The target was the GTP-binding protein Era from Rhodobacterales.

Target sequence: MAARLTTDLWVRAYLKRLELANIPGYVTAHGQQSSGAVLVKCARLDGTAQSYERRIDLMTGASAWMLLHDGPEAEVDASIAKQRSFDPDLWVIEIESRDGRTLLDEEGLSD

Starting nanobody sequence: QWQLVESGGGLVQAGGSLRLSCTASGFTFSGLTFGWYRQTAGNEREWVAAISTGGTTNYADSVKGRFTISRDNAKNTVYLQMNSLKPEDTAVYYCAANYAKPTTEPERRTYWGQGTPVTVSS

Modelled complex:
Amino acid sequence: MAARLTTDLWVRAYLKRLELANIPGYVTAHGQQSSGAVLVKCARLDGTAQSYERRIDLMTGASAWMLLHDGPEAEVDASIAKQRSFDPDLWVIEIESRDGRTLLDEEGLSD
Amino acid sequence: QWQLVESGGGLVQAGGSLRLSCTASGFTFSGLTFGWYRQTAGNEREWVAAISTGGTTNYADSVKGRFTISRDNAKNTVYLQMNSLKPEDTAVYYCAANYAKPTTEPERRTYWGQGTPVTVSS
């Protein structure tokens, strides 16, 4: 099993990967530095968006990115706001990606 | 609110045994998957063992045959029986839990206890 980065380090690495791939990305909610959860919103720039969360599979110790919501951007935004109301430690990263690329399946980001 | 509390850590001689407990409060216990992790100073947390809602277990290779995870749904408690302890088992041990089938945002989170220190002396 891979060792887990602190959340702030993971977020910084993700933003750098996005920059190198010319995908605009922003921290829209800053969470708990070492152990906060991360939610990624992918705005497709056509009125739709997707949200993703990383969840630990405790049976193996591995993490995986899971699609939470896919639909109109306003509905995705409402879902994110609800999650933030329950979890003040949540980081929210918004990316602008017309083709839906998130890079979350890449080595070093997928886990 | 929702809490995991570990207990049972302490000082033990190599070759000895300890039983760690993790008591969960506020959860629907039967819906939780549990994991035990351990951490030494300056290192990342290492996954050790896990138990599913149905009682299926899994272990890291380093502890197979020496550690046993179990659960008692009536007591809202998960146990880690640690036998044949070695100095390299010295760590702070953490209980982690999450719902196998989450339906709300709080249920999607992974919850952690405070940790219980274990020292195995030679």

No binding experiments underlie this account; the structures and outcomes alike are predictions.

The first candidate carried Arg108Tyr and Thr110Val in CDR3 (numbering runs sequentially along each chain), and it ranked higher than the starting nanobody. Arg108 had rested against the target's Glu53 and Leu68. In a shifted pose, the tyrosine lay against target Arg55 and hydrogen-bonded to the backbone of Ile56. Val110 only grazed target Ile56 and Leu58, whereas the threonine had sat firmly against Ile56. The binder's Asn98 and Tyr99 lost their hydrogen bonds, but its Thr103 backbone gained one to target Arg55, and framework Glu44 reached target Arg4 and Leu5. An aromatic ring plausibly suited the neighborhood of Arg55 better than another positive charge, although neither substitution was tested alone. This candidate became the template.

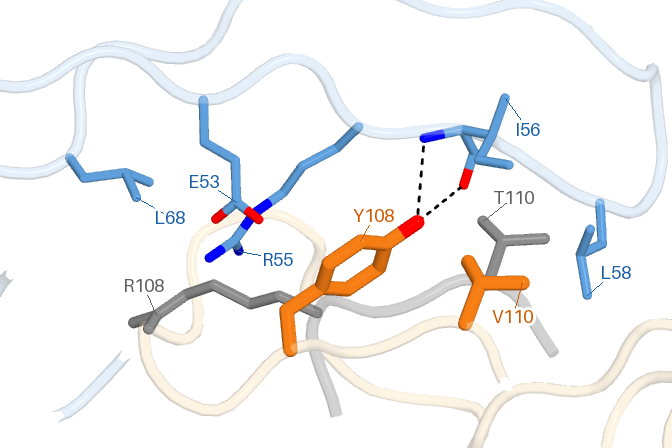
Arg108Tyr and Thr110Val, with old side chains in gray, new ones in orange, and target Glu53, Arg55, Ile56, Leu58 and Leu68 in blue. Dashes in these pictures mark polar contacts in a single prediction; only those that persist from model to model count as bonds in the text.

Thr56Glu in CDR2 and Arg109Lys in CDR3 left predicted affinity about the same. Binder position 56 only brushed the target's Met59 with either side chain. Lys109 kept both of the arginine's salt bridges, to target Asp87 and Asp89, while giving up its contact with Phe86. This suggested that the positive charge mattered more than the exact shape carrying it. The template stayed as it was.

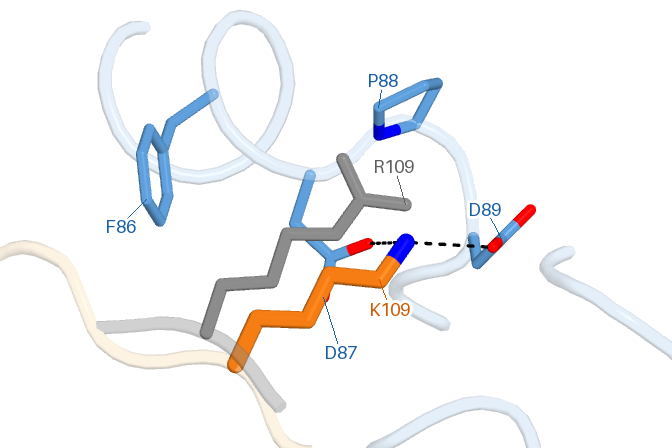
Arg109Lys beside target Phe86, Asp87, Pro88 and Asp89.

With Thr104Asp and Pro106Glu in CDR3, the next candidate ranked lower. Both original residues had touched the target only lightly. Asp104 found no lasting partner, and Glu106 settled against target Phe86 as the binder moved. Some new hydrogen bonds formed, but the backbones of binder Thr103 and Glu105 both let go of target Arg55, a loss that may have outweighed the gains.

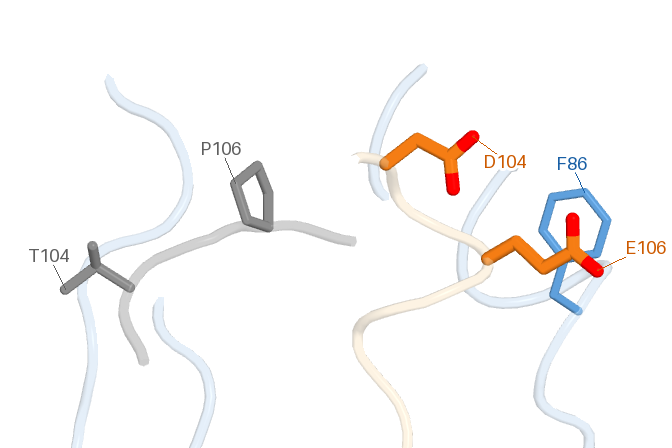
Thr104Asp and Pro106Glu near target Phe86, with the old binder superimposed on the new pose.

Thr103Gln and Pro106Ser, in the same loop, were disfavored by the calculation. Gln103 lost the backbone hydrogen bond that threonine had made to target Arg55, and Ser106 exchanged the proline's faint contacts for one with target Phe86. In the altered pose, binder Glu105 gained a salt bridge to target Lys82, but both it and Tyr108 lost their hold on Arg55. The new ion pair apparently did not compensate.

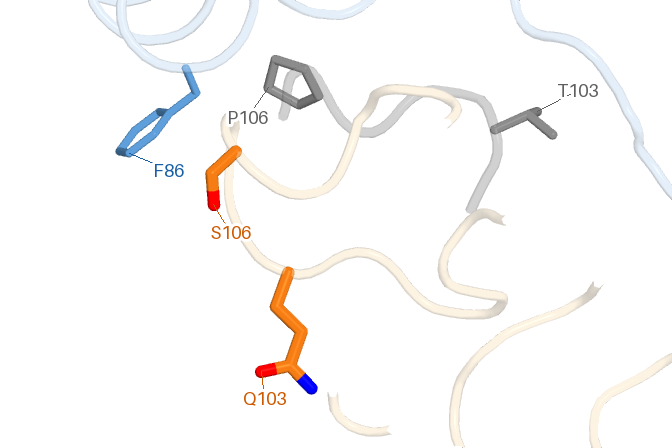
Thr103Gln and Pro106Ser near target Phe86, with the old binder overlaid on the new pose.

Pairing Pro106Lys with Tyr108Asp lowered predicted affinity. Asp108 formed a salt bridge with target Arg55, at the price of the ring's packing and the hydrogen bond to target Ile56. Lys106 merely skimmed target Phe86, and both CDR3 backbone bonds to Arg55 disappeared. Matching that arginine's charge seemed a poor exchange for holding it with a ring and the main chain.

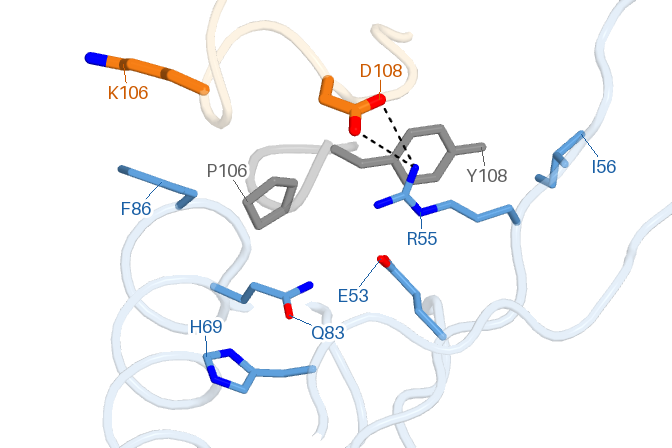
Pro106Lys and Tyr108Asp among target Glu53, Arg55, Ile56, Gln83 and Phe86.

A candidate bearing Ala50Trp in CDR2 and Pro106Gln in CDR3 ranked far lower. It could not be placed reliably on the target, so there were no new contacts to read. In the template, Ala50 lay directly against target Met59, which binder Thr33, Trp47 and Ser52 also surrounded. A tryptophan may have filled the space the methionine needed, though a contribution from Gln106 could not be excluded.

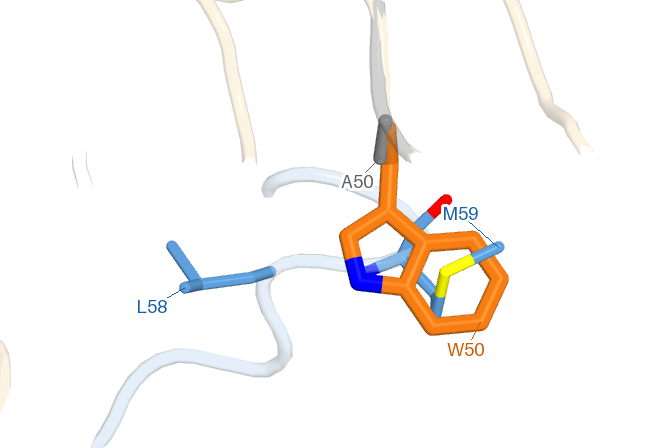
Ala50Trp beside target Leu58 and Met59, with the variant placed in the template's pose.

Pro106Leu together with Tyr108Gln made the nanobody much less likely to bind, by the model. Leucine gained a hydrophobic contact with target Phe86, but glutamine kept neither of the tyrosine's interactions, with target Arg55 and Ile56. The backbone bonds from binder Thr103 and Glu105 to Arg55 also went. A flexible amide was probably a weak stand-in for the broad face of the ring.

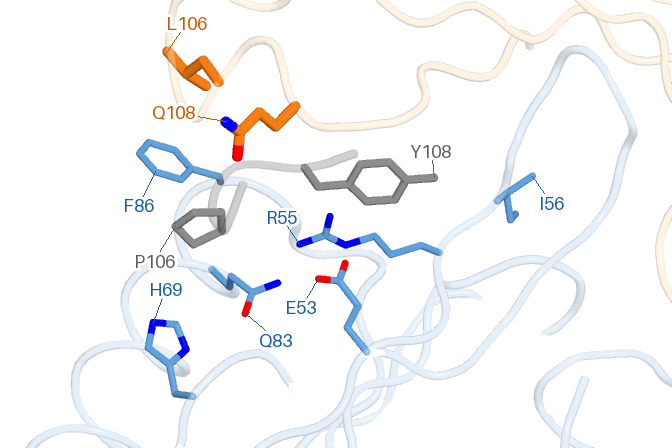
Pro106Leu and Tyr108Gln with target Glu53, Arg55, Ile56, Gln83 and Phe86.

The CDR3 substitutions Ala96Met and Pro106Asn underperformed severely in silico, and no dependable complex emerged. Ala96, at the base of the loop, had been in contact with target Leu58, alongside binder Tyr37 and Asn98. A longer side chain might have crowded that leucine out, while losing the proline might have loosened the loop. The contacts could not settle which.

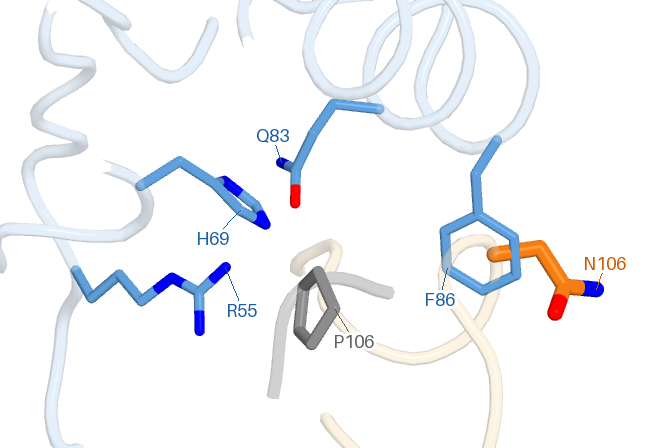
Pro106Asn near target Arg55, His69, Gln83 and Phe86, with the variant set in the template's pose.

When Pro106Val was combined with Tyr108His, predicted affinity was far lower. The binder shifted, bringing Val106 against target Phe86 and leaving His108 on target Glu53 instead of Arg55 and Ile56. Once more the loop's backbone bonds to Arg55 were lost. Position 106 had now repeatedly met Phe86 in candidates that lost those bonds, so that contact may have signaled a displaced loop.

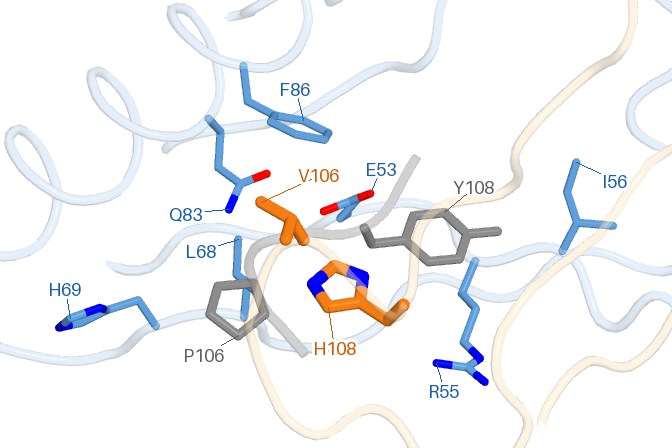
Pro106Val and Tyr108His among target Glu53, Arg55, Ile56, Leu68 and Phe86.

Thr56Ile in CDR2 with Tyr108His in CDR3 ranked lower than the template. Ile56 of the binder, like the threonine, hardly reached target Met59. His108 made only glancing contact with target Arg55 and lacked the hydrogen bond to the target's Ile56 backbone. With Pro106 intact and little changed in CDR2, this was the clearest sign that a smaller ring could not do the tyrosine's job.

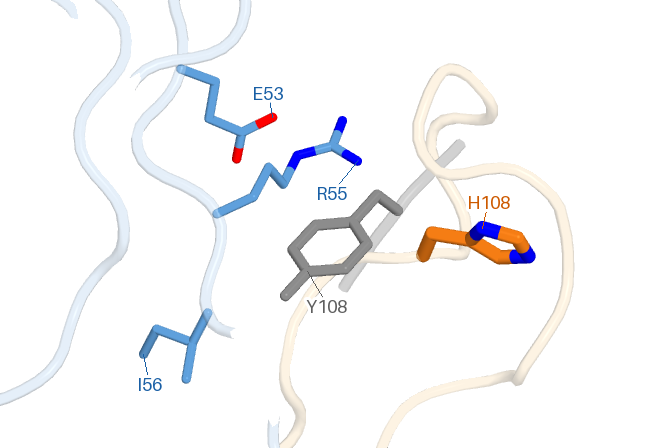
Tyr108His beside target Glu53, Arg55 and Ile56.

Ala96Trp and Glu105Gln, both in CDR3, were strongly disfavored by the calculation, which found no trustworthy binding mode. Glu105 had bonded to target Arg55 through its backbone, something glutamine could in principle also do. Suspicion therefore fell more on the bulky indole, introduced where a single methyl group had met target Leu58.

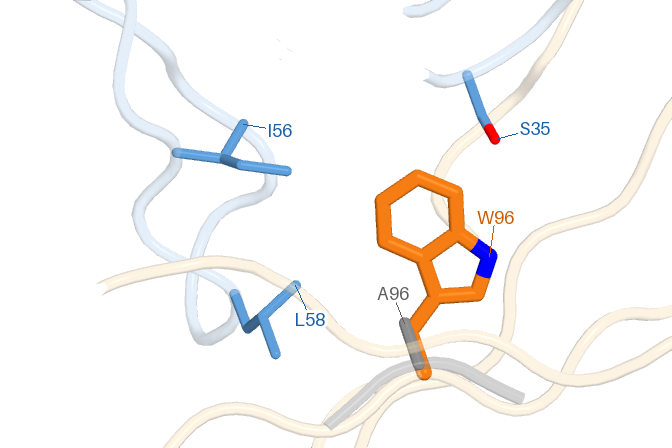
Ala96Trp near target Ser35, Ile56 and Leu58, with the variant overlaid on the template's pose.

The candidate with Ser52Thr in CDR2 and Arg109Lys in CDR3 ranked about level with the template. Thr52 sat against target Met59 as serine had, and Lys109 again preserved the salt bridges to target Asp87 and Asp89. Small changes elsewhere, including a backbone hydrogen bond from binder Pro106 to target Arg55, brought no clear net benefit. Neither substitution was carried forward.

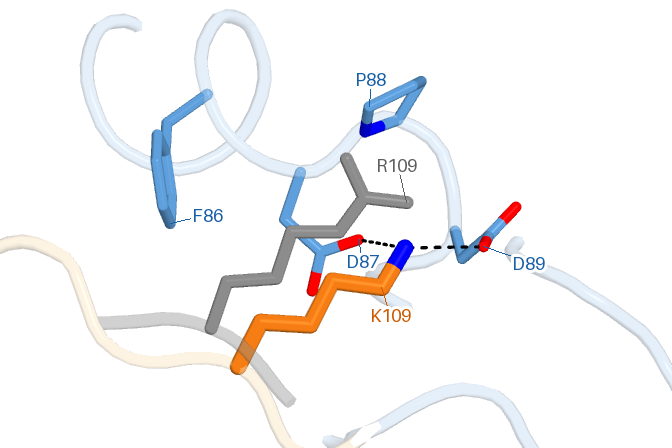
Arg109Lys with target Phe86, Asp87, Pro88 and Asp89.

Pro106Glu and Glu107Leu, neighbors in CDR3, gave higher predicted affinity. Glu107 had leaned on target Phe86, whereas leucine covered both Phe86 and Lys82, a helical turn apart. An aromatic ring and the aliphatic stem of a lysine would be expected to suit leucine better than a carboxylate. Glu106 replaced the proline's light touch with a backbone hydrogen bond to target Arg55. In addition, binder Tyr108 reached target Glu53, and framework Arg45 paired its backbone with that of target Arg4. Pro106Glu had ranked lower alongside Thr104Asp, so the gain presumably depended on the leucine or on the combination. This candidate became the new template.

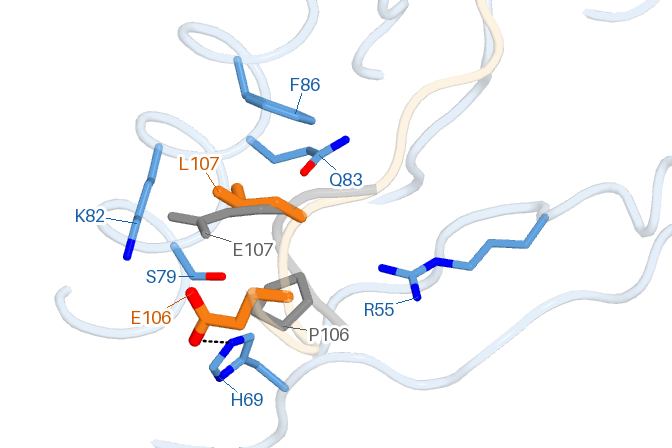
Pro106Glu and Glu107Leu among target Arg55, Ser79, Lys82, Gln83 and Phe86.

On that template, Tyr108Asp and Arg109Tyr ranked far lower. Tyr108 had engaged target Glu53, Arg55, Ile56 and Gln83, and aspartate offered only a salt bridge to Arg55. Arg109 had lain along target Phe86, Asp87 and Pro88 while pairing with Asp87 and Asp89, and tyrosine held none of these. The binder moved and lost the new backbone bonds of its Arg45 and Glu106, as might be expected if adjacent anchors had gone together.

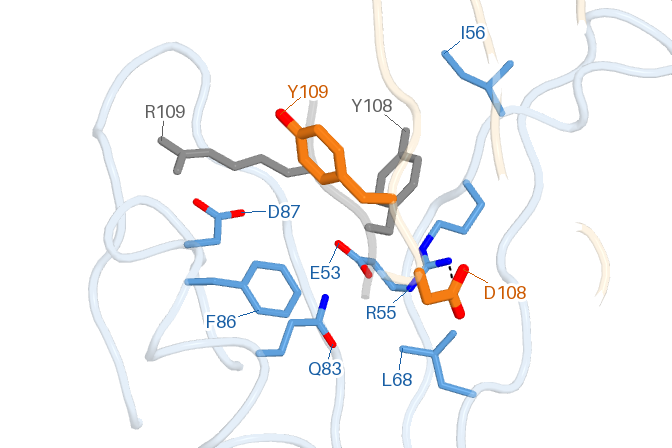
Tyr108Asp and Arg109Tyr with target Glu53, Arg55, Ile56, Gln83, Phe86 and Asp87.

Arg109Asn and Tyr111Leu, toward the end of CDR3, made binding much less likely, by the model. Asn109 ended up against target Arg55 in a rearranged complex, without the salt bridges to Asp87 and Asp89. Leu111 had no persistent contact, though the tyrosine had only brushed target Phe86. The lost charge was the more evident explanation, but Tyr111 could also have supported the loop's shape.

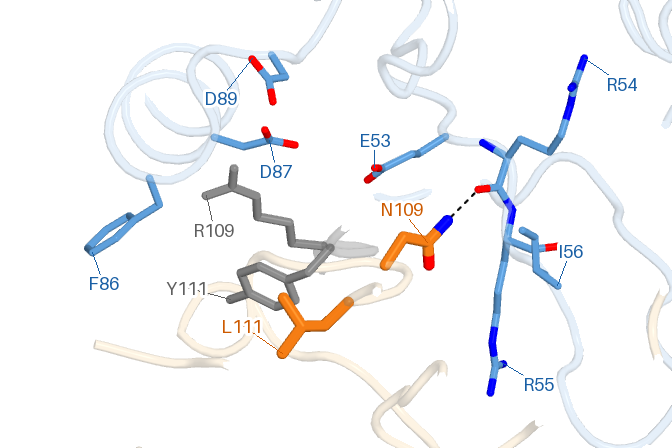
Arg109Asn and Tyr111Leu near target Arg55, Ile56, Phe86, Asp87 and Asp89.

With Asn58Tyr in CDR2 and Ala96Phe in CDR3, the candidate underperformed by a wide margin in silico, and its position on the target was left uncertain. The binder's Asn58 had hydrogen-bonded to the backbone of target Met59, a geometry that the longer tyrosine was unlikely to reproduce. Phenylalanine fared as methionine and tryptophan had at binder position 96. That fitted a tight space around target Leu58, although each had come with another substitution.

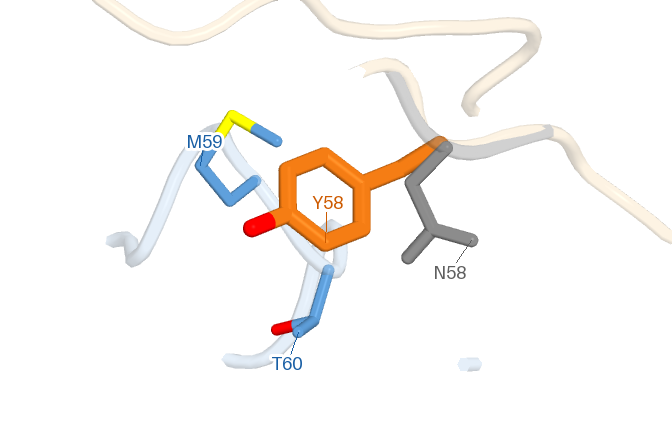
Asn58Tyr beside target Met59 and Thr60, with the variant superimposed on the template's pose.

Leu107Gln and Arg109Met in CDR3 lowered predicted affinity sharply. Gln107 left the target's Lys82 and Phe86 for a faint contact with Arg55, and Met109, long but uncharged, found no stable partner. The binder repositioned, its Glu105 meeting target Ser79 and Lys82 while its Glu44 and Arg45 lost contacts near the target's N-terminus. Removing the hydrophobic contact and the salt bridges together probably deprived the loop of its footing around Phe86.

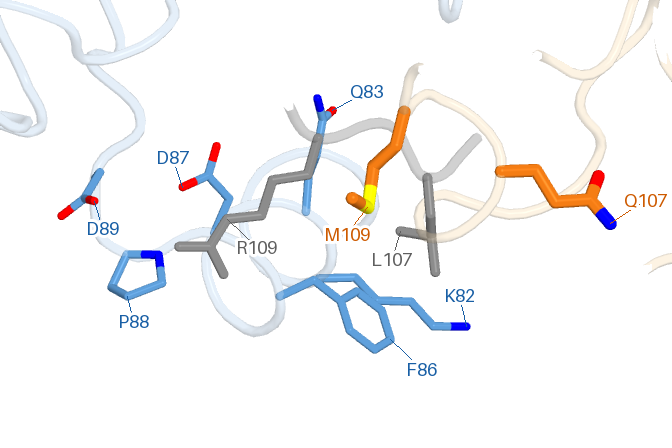
Leu107Gln and Arg109Met among target Lys82, Gln83, Phe86, Asp87, Pro88 and Asp89.

The best design overall was the template carrying Pro106Glu, Glu107Leu, Arg108Tyr and Thr110Val. It ranked far higher than the starting nanobody, and its interface was predicted with confidence.

Final nanobody sequence: QWQLVESGGGLVQAGGSLRLSCTASGFTFSGLTFGWYRQTAGNEREWVAAISTGGTTNYADSVKGRFTISRDNAKNTVYLQMNSLKPEDTAVYYCAANYAKPTTEELYRVYWGQGTPVTVSS

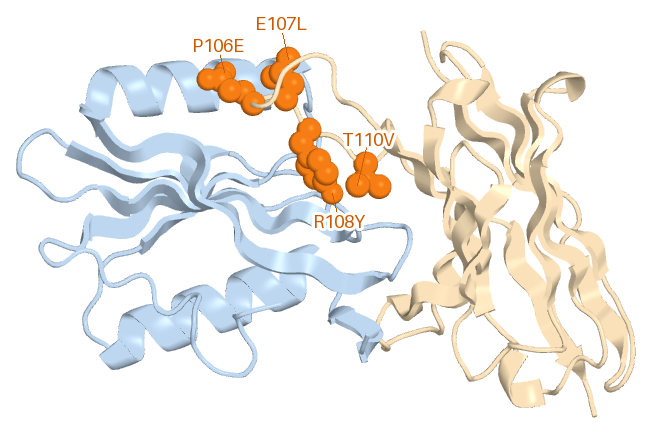
The whole final complex, with the target in pale blue, the binder in pale orange, and the side chains that differ from the start as orange spheres.

The predictions favored a binder that cradled the target's Leu58 and Met59 loop. Binder Tyr37, Ala96 and Asn98 met the leucine, Thr33, Trp47, Ala50 and Ser52 met the methionine, and Trp47 and Asn58 hydrogen-bonded to that loop's backbone. Small side chains appeared best at binder positions 50 and 96, since every candidate that enlarged either ranked far lower. Threonine at 52 and glutamate at the peripheral position 56 were tolerated. Framework Glu44 and Arg45 added contacts near the target's N-terminus.

In CDR3, the calculation favored backbone hydrogen bonds from positions 105 and 106 to target Arg55, a hydrophobic leucine at 107 against target Lys82 and Phe86, and tyrosine at 108 against target Arg55 and Ile56. It also favored a positive charge at 109 for target Asp87 and Asp89, with arginine and lysine performing about equally. The changes to avoid, judging from these paired substitutions, were added bulk at 50 or 96, a smaller or acidic residue at 108, a neutral residue at 109, and loop changes that gained contacts on the target's helix at the cost of the backbone bonds to Arg55.